Client: My target is 2-dehydropantoate 2-reductase from Vibrio: MSHTGFGQTQVGPFNALGARCDFIADVFNHALAPVTWNPEIQQALWRKLAVNCAINPLTAIHQCANGALVAPEFTPIITAILDEVTAVMQAEAISGEAEALRDGVYQVIQATAANLSSMHQDVFHRRPTEIDFITGYVVRKGEQHGIATPVNSALYQQIKTLEQSWSKA

My starting design is this 86-residue minibinder: MSKIIEKLSPEEREILESYFGDDFEKFLEDFFFIPSEGNEDEVALLMIKRMVEILKEMKEGKSYSEEVYKDFKRLFNFVKEVAEEQ

Computed backbone of the complex, before any changes:
């Protein structure tokens, strides 16, 4: 019996060997259902990552609900965030267009407009954020490919600076 | 992903190694997990721990459906096949 609430776990291939083993979802369903095989899991991972990179740091820094990000002053920075994510995705051989990612991000913003992001809540409560696993992941992957991520790097550093300021209190 | 094996207890690791040898740790690196809640590492660890519980109970003689045995046997054979291809 699942205690996770409203979703299911997806499993999918990291590489060609993993792609040969779609039946692993059946094994995992015996262990902890429900589990779904997603042959395009890297695309799903990167789309989720792109959404989090566009929403979480900005809402945390500005201490606003997701819906505030529709304001036109955020358009250039969201565009820049996603251009960098797209470039890293392309270097990782993950298909995706910046405009499609932007559309998806704004769909999430609108669907969750009243919500406070998890990173917003972490900053509000002065607890460590997941920035290393969100924006930091994109920055590190960019470094591995020699791709500059200046906007994501600046947001990463802003959140790290906030976190560090709490240890002095 | 390979660090998940380091988070298993000695007993859990011994059970996993008795079925898969050293090959399962590298095998886990061939997959991603996207959880509904928590992070990838937490979900993957829980999945592996629950899988190990099933394997332990099988060794202790607990009866499972034929579907469970078939699926675990298929996994065992696949992991062995891939290791021999390396």
């Amino acid at each position: 019996m699942s205690h996770t609430g409203f979703g299911q776990t997806q499993v999918g291939p990291f590489n060609a060997l993993g792609a040969r083993c779609d039946f692993i979802a059946d094994v995992f369903n015996h262990a902890l259902a429900p589990v779904t095989w997603n042959p395009e899991i890297q695309q799903a991972l990167w789309r989720k990552l792109a959404v989090n990179c566009a929403i979480n740091p900005l809402t945390a820094i500005h201490q606003c609900a997701n819906g505030a990000l529709v304001a036109p002053e955020f358009t250039p920075i969201i565009t820049a965030i996603l251009d960098e994510v797209t470039a890293v995705m392309q270097a990782e051989a993950i298909s995706g267009e910046a405009e499609a990612l932007r559309d998806g991000v704004y769909q999430v913003i609108q669907a969750t407009a009243a919500n406070l992001s998890s990173m917003h809540q972490d900053v509000f409560h002065r607890r460590p954020t997941e920035i290393d696993f969100i924006t930091g992941y994109v920055v590190r992957k960019g470094e591995q490919h020699g791709i500059a991520t200046p906007v994501n790097s600046a947001l990463y550093q802003q959140i790290k600076t906030l976190e560090q300021s709490w240890s002095k209190a | 992903m390979s660090k998940i094996i380091e988070k298993l207890s000695p007993e859990e690791r011994e059970i996993l190694e008795s079925y898969f040898g050293d090959d399962f740790e590298k095998f886990l690196e061939d997959f991603f997990f996207i959880p509904s809640e928590g992070n990838e590492d937490e979900v993957a660890l829980l999945m592996i721990k629950r899988m190990v519980e099933i394997l332990k109970e099988m060794k202790e003689g607990k009866s499972y459906s034929e579907e469970v045995y078939k699926d675990f046997k298929r996994l065992f054979n696949f992991v062995k096949e891939v290791a021999e291809e390396q």

How does it sit?

Consultant: Its short strand pairs with a target strand, with binder F32 and I34 forming backbone hydrogen bonds to target G12 and Q10. Their side chains reach the target helix bearing I41 and L45, while binder F31 and F33 face target V11. The binder's helices cover the target from L17 to L32, including F23, V27, F28 and H30. All structures and outcomes here are computed, with no experiment behind them.

Client: Is D30Q/F33S/V82D predicted to bind more weakly than the starting design, or more strongly?

Consultant: Far more weakly, by the prediction. Binder F33 lies against target V11 and F28, whereas serine only grazes the strand and loses F28. Binder Q30 keeps its hydrogen bonds to target F14 and N15, and D82 puts a charge beside hydrophobic target L17. The salt bridge from binder E85 to target R20 also disappears. Poorer hydrophobic burial is a plausible cause, though no change is isolated. The starting design remains the current lead.

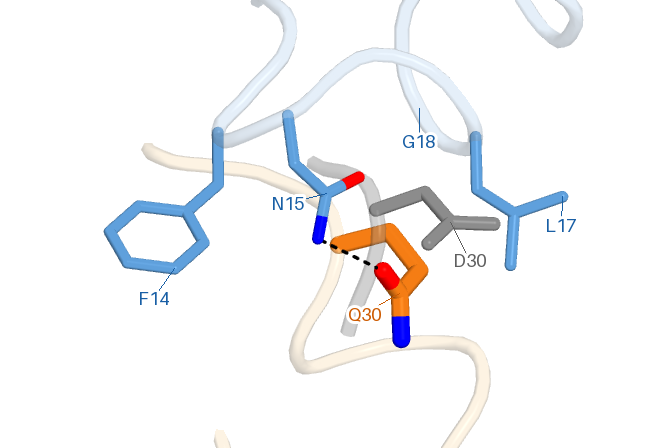
D30Q beside target F14, N15, L17 and G18, with the old side chain gray, the new one orange and target residues blue. Only one of the repeated predictions is pictured each time, with dashes for its possible hydrogen bonds; a bond that most other predictions lack is treated as absent in the text.

Client: True or false: S36E would outperform the current lead.

Consultant: True, it is predicted to, and it becomes the current lead. In the loop after the binder's strand, serine simply rests against target G7 and Q8. Glutamate keeps those contacts, adds backbone pairing with target F6 and Q8, and reaches the Q8 backbone with its side chain. Binder P35 and E40 also gain a hydrogen bond and a salt bridge, respectively, to target K48. The gain probably comes from extending the strand pairing and anchoring this loop.

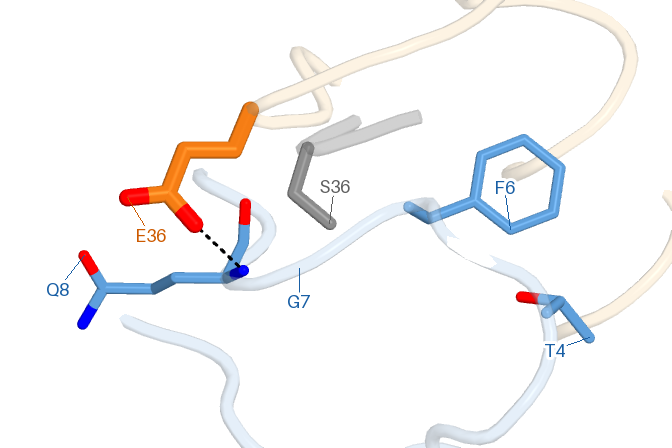
S36E with target T4, F6, G7 and Q8.

Client: Is F32L/I34V/E81Q expected to strengthen binding?

Consultant: Yes, it is, and all three changes carry forward into the current lead. Both smaller strand residues keep their backbone bonds. Binder L32 still meets target F14, I41 and Q42 but releases L45, while V34 keeps target I41 and L45 and trades A44 for K48. Binder Q81, in the last helix, newly brushes target R20. Smaller hydrophobic groups may fit more comfortably against the target helix, but the credit cannot be divided.

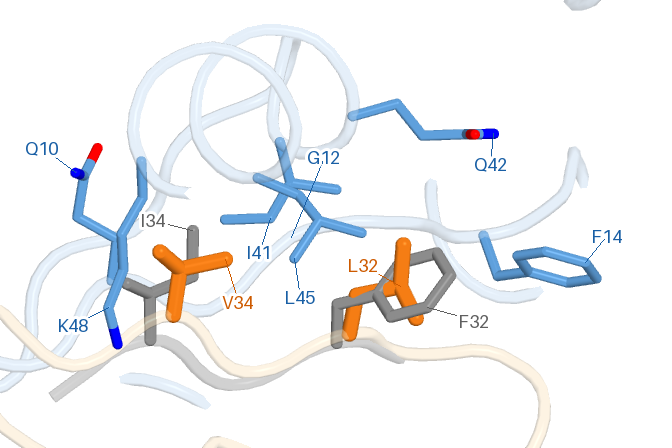
F32L and I34V with target Q10, G12, F14, I41, Q42, L45 and K48.

Client: How does E42D alter recognition of the target?

Consultant: Predicted recognition is essentially unchanged, so the current lead stays. Binder E42, in the third helix, touches target F6 and sits near the like charge of target E130. Aspartate is shorter but preserves both features.

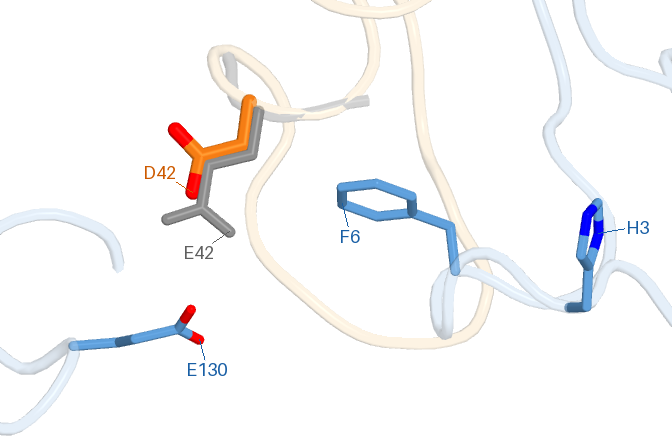
E42D near target H3, F6 and E130.

Client: Is L32I/E36I/E85A expected to bind more weakly or more strongly?

Consultant: More weakly, as modelled, so it is dropped. Binder I32 keeps leucine's contacts. Binder I36 loses the backbone pairing with target F6 and the side-chain bond to Q8, and A85 cannot form the salt bridge with target R20. Those polar losses may outweigh a new hydrogen bond from binder N39 to target E130.

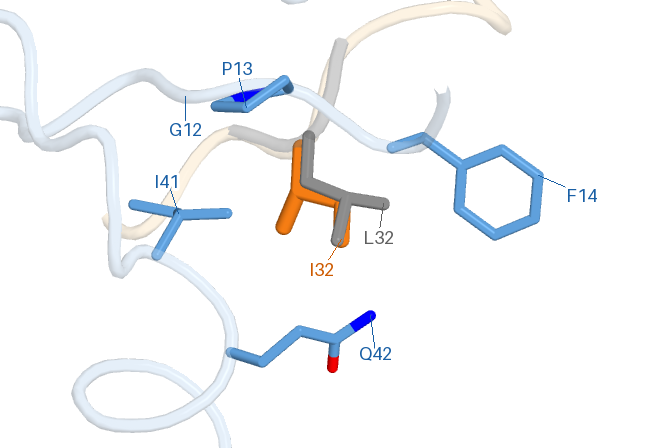
L32I among target G12, P13, F14, I41 and Q42.

Client: True or false: E36D/M51K/I54Y would beat the current lead.

Consultant: False, it is predicted to do far worse and is set aside. The complex cannot be placed reliably, so the new contacts are unknown. In the current lead, binder E36 holds target F6 to Q8, M51 touches target V27, and I54 touches target H30. A shorter acid, a charge on a hydrophobic surface or a bulky ring could each be responsible.

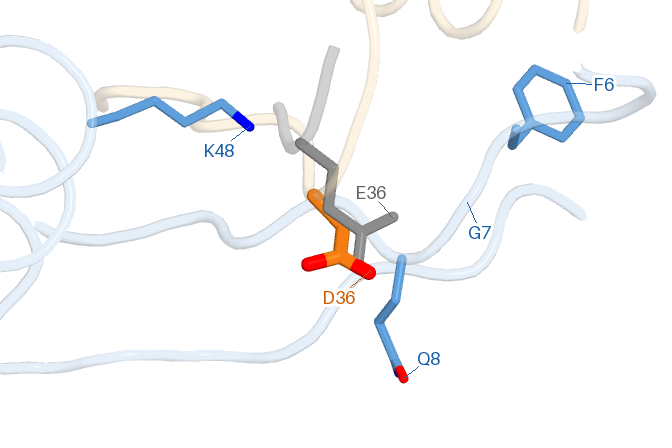
E36D with target F6, G7, Q8 and K48.

Client: Is V68I predicted to strengthen binding?

Consultant: No, it is probably neutral, and valine stays. Either residue, in the binder's last helix, leans on target H30. The extra carbon finds no new partner.

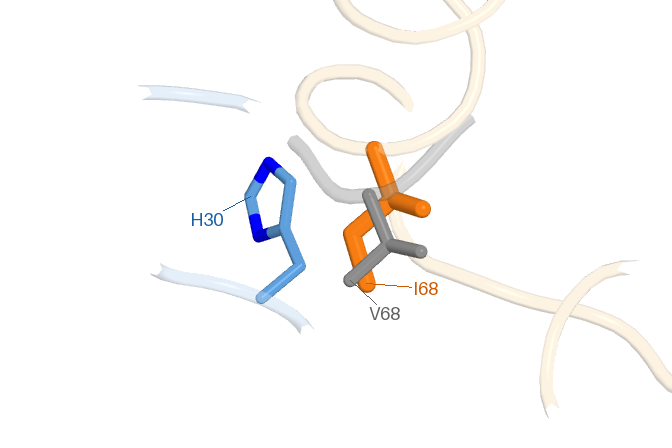
V68I next to target H30.

Client: How does F33L/A44L/M47I affect recognition?

Consultant: It is expected to stay about the same, so none is kept. Binder L33 retains phenylalanine's contacts with target T9, V11 and F28, suggesting an aromatic ring is not essential. In the third helix, binder L44 newly reaches target F28, while I47 keeps target F28 and L32 but loses T9 and V35. Binder E36 also loses its pairing with target F6. Gains and losses may cancel.

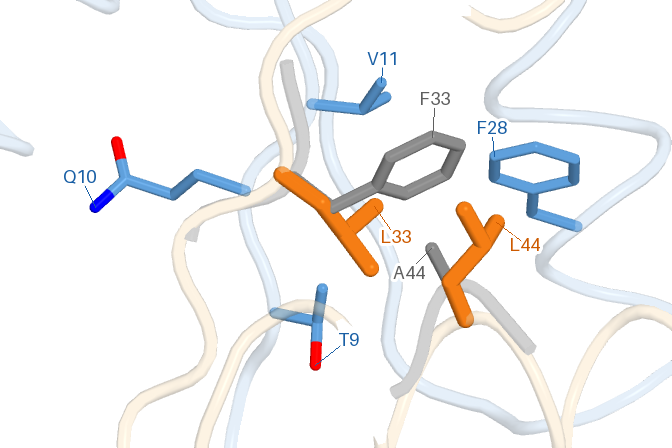
F33L and A44L with target T9, Q10, V11 and F28.

Client: Is F72W predicted to bind more weakly or more strongly?

Consultant: Probably neither, so phenylalanine stays. Binder F72, in the last helix, touches target V27 and H30, and tryptophan keeps only V27. Nearby contacts shift, with no apparent benefit from the larger ring.

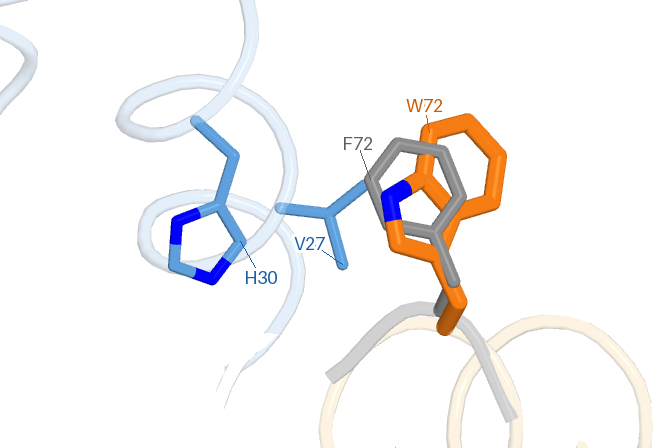
F72W beside target V27 and H30.

Client: True or false: E37I would outperform the current lead.

Consultant: False, a tie is predicted, and the current lead stands. Both residues at this binder loop position lie against target F6 and pair with its backbone. A main-chain bond needs no particular side chain, which may explain the tolerance.

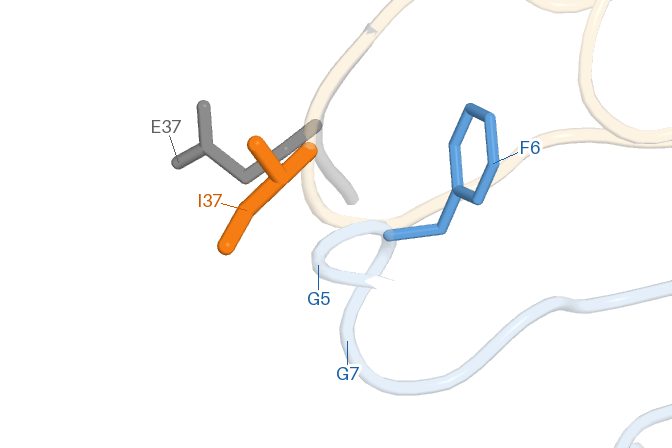
E37I with target G5, F6 and G7.

Client: Is F33I/V34I/R50G expected to strengthen binding?

Consultant: No, it is predicted to weaken it, and is not kept. Binder I33 holds target V11 but loses T9 and F28, which both phenylalanine and leucine reach. Binder I34 swaps target K48 for A44, and neighbouring P35 loses its hydrogen bond to K48. Binder G50 scarcely reaches target A31, where arginine rests, and glycine can destabilise a helix. Any of these could contribute.

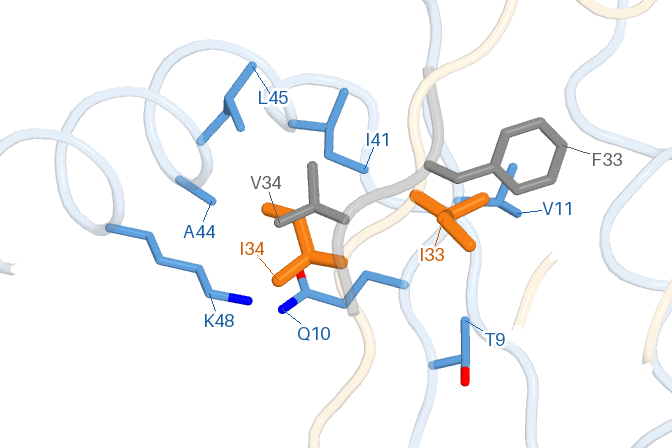
V34I and F33I with target T9, Q10, V11, I41, A44, L45 and K48.

Client: What does D71N do to recognition?

Consultant: Little, by the prediction, so aspartate stays. Binder D71, in the last helix, hydrogen-bonds to target H30 near the like charge of target D26. Asparagine keeps the bond and removes the charge but sits less snugly against H30. The repulsion may be minor, or its relief offset.

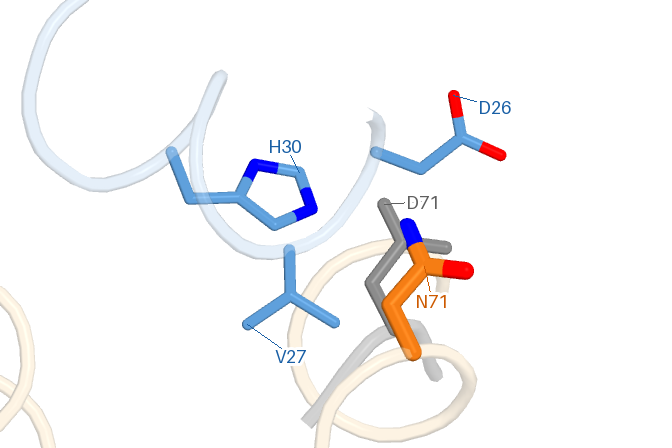
D71N near target D26, V27 and H30.

Client: Is E67N expected to bind more weakly or more strongly?

Consultant: Most likely about equally, leaving the current lead in place. Either side chain only skims target H30, so this binder position seems peripheral.

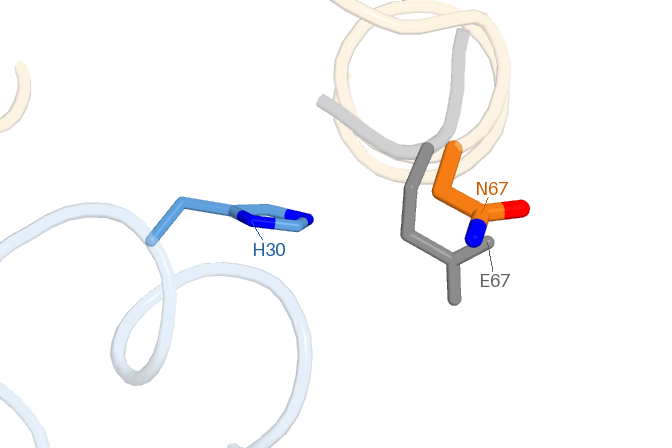
E67N near target H30.

Client: True or false: E36M/E37D/L46F would beat the current lead.

Consultant: False, it is predicted to fall far behind and is dropped. Binder M36 keeps the backbone pairing but loses the side-chain hydrogen bond to target Q8. Binder D37 still holds target F6, and F46, in the third helix, adds target T4 to leucine's F6 and L32. The lost bond or crowding by the ring may matter, but the contacts do not explain so large a drop.

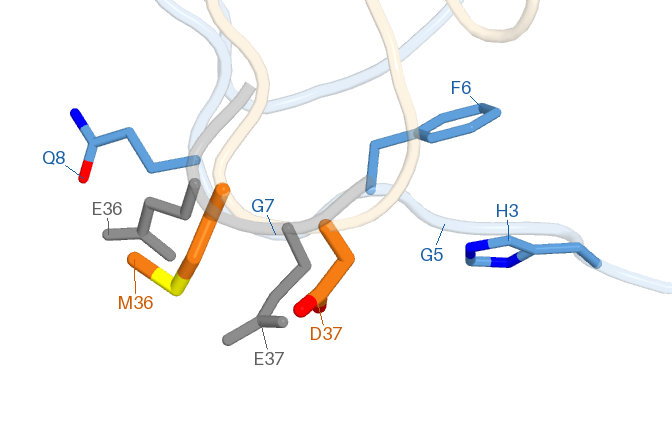
E36M and E37D with target H3, G5, F6, G7 and Q8.

Client: Is E42V predicted to strengthen binding?

Consultant: No, it is probably neutral, and glutamate stays. Valine keeps the contact with target F6 and removes the like charge near target E130. Together with E42D, this suggests that repulsion costs little.

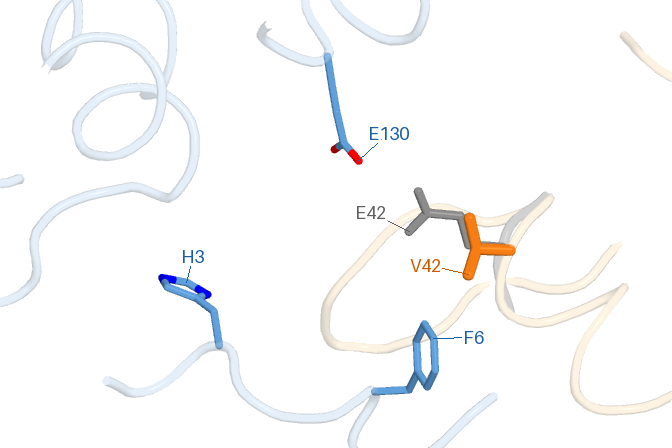
E42V near target H3, F6 and E130.

Client: Which design is best overall?

Consultant: The one carrying F32L/I34V/S36E/E81Q, with a confidently modelled interface and far better predicted binding than the start: MSKIIEKLSPEEREILESYFGDDFEKFLEDFLFVPEEGNEDEVALLMIKRMVEILKEMKEGKSYSEEVYKDFKRLFNFVKQVAEEQ

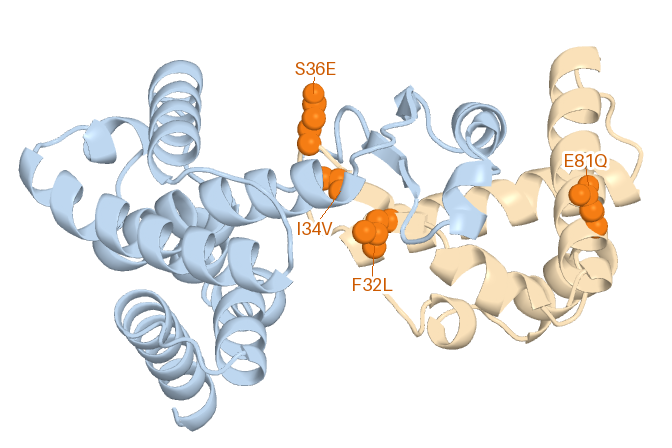
The final complex, with the target pale blue, the binder pale orange and side chains that differ from the start as orange spheres.

Client: What does this target want from a binder?

Consultant: The predictions favor a strand paired with target G12 and Q10, with the pairing extended to Q8 and F6. Glutamate at binder 36 has the clearest support, since it helps on its own and every mutant replacing it fares worse, albeit alongside other changes. Leucine at binder 32 and valine at 34 suit the target helix around I41, and binder 33 favors phenylalanine or leucine reaching target V11 and F28. The best design also retains binder F31 against target W37, hydrophobic helix faces over target F23, V27 and F28, and salt bridges to target R20 and K48.

The substitutions at binder 37, 42, 67, 68, 71 and 72, made singly, bring no predicted gain. The predictions discourage serine or isoleucine at binder 33, charges at hydrophobic contacts such as 51 and 82, glycine at 50 and bulky rings at 46 or 54, though each warning rests on a mutant with several changes.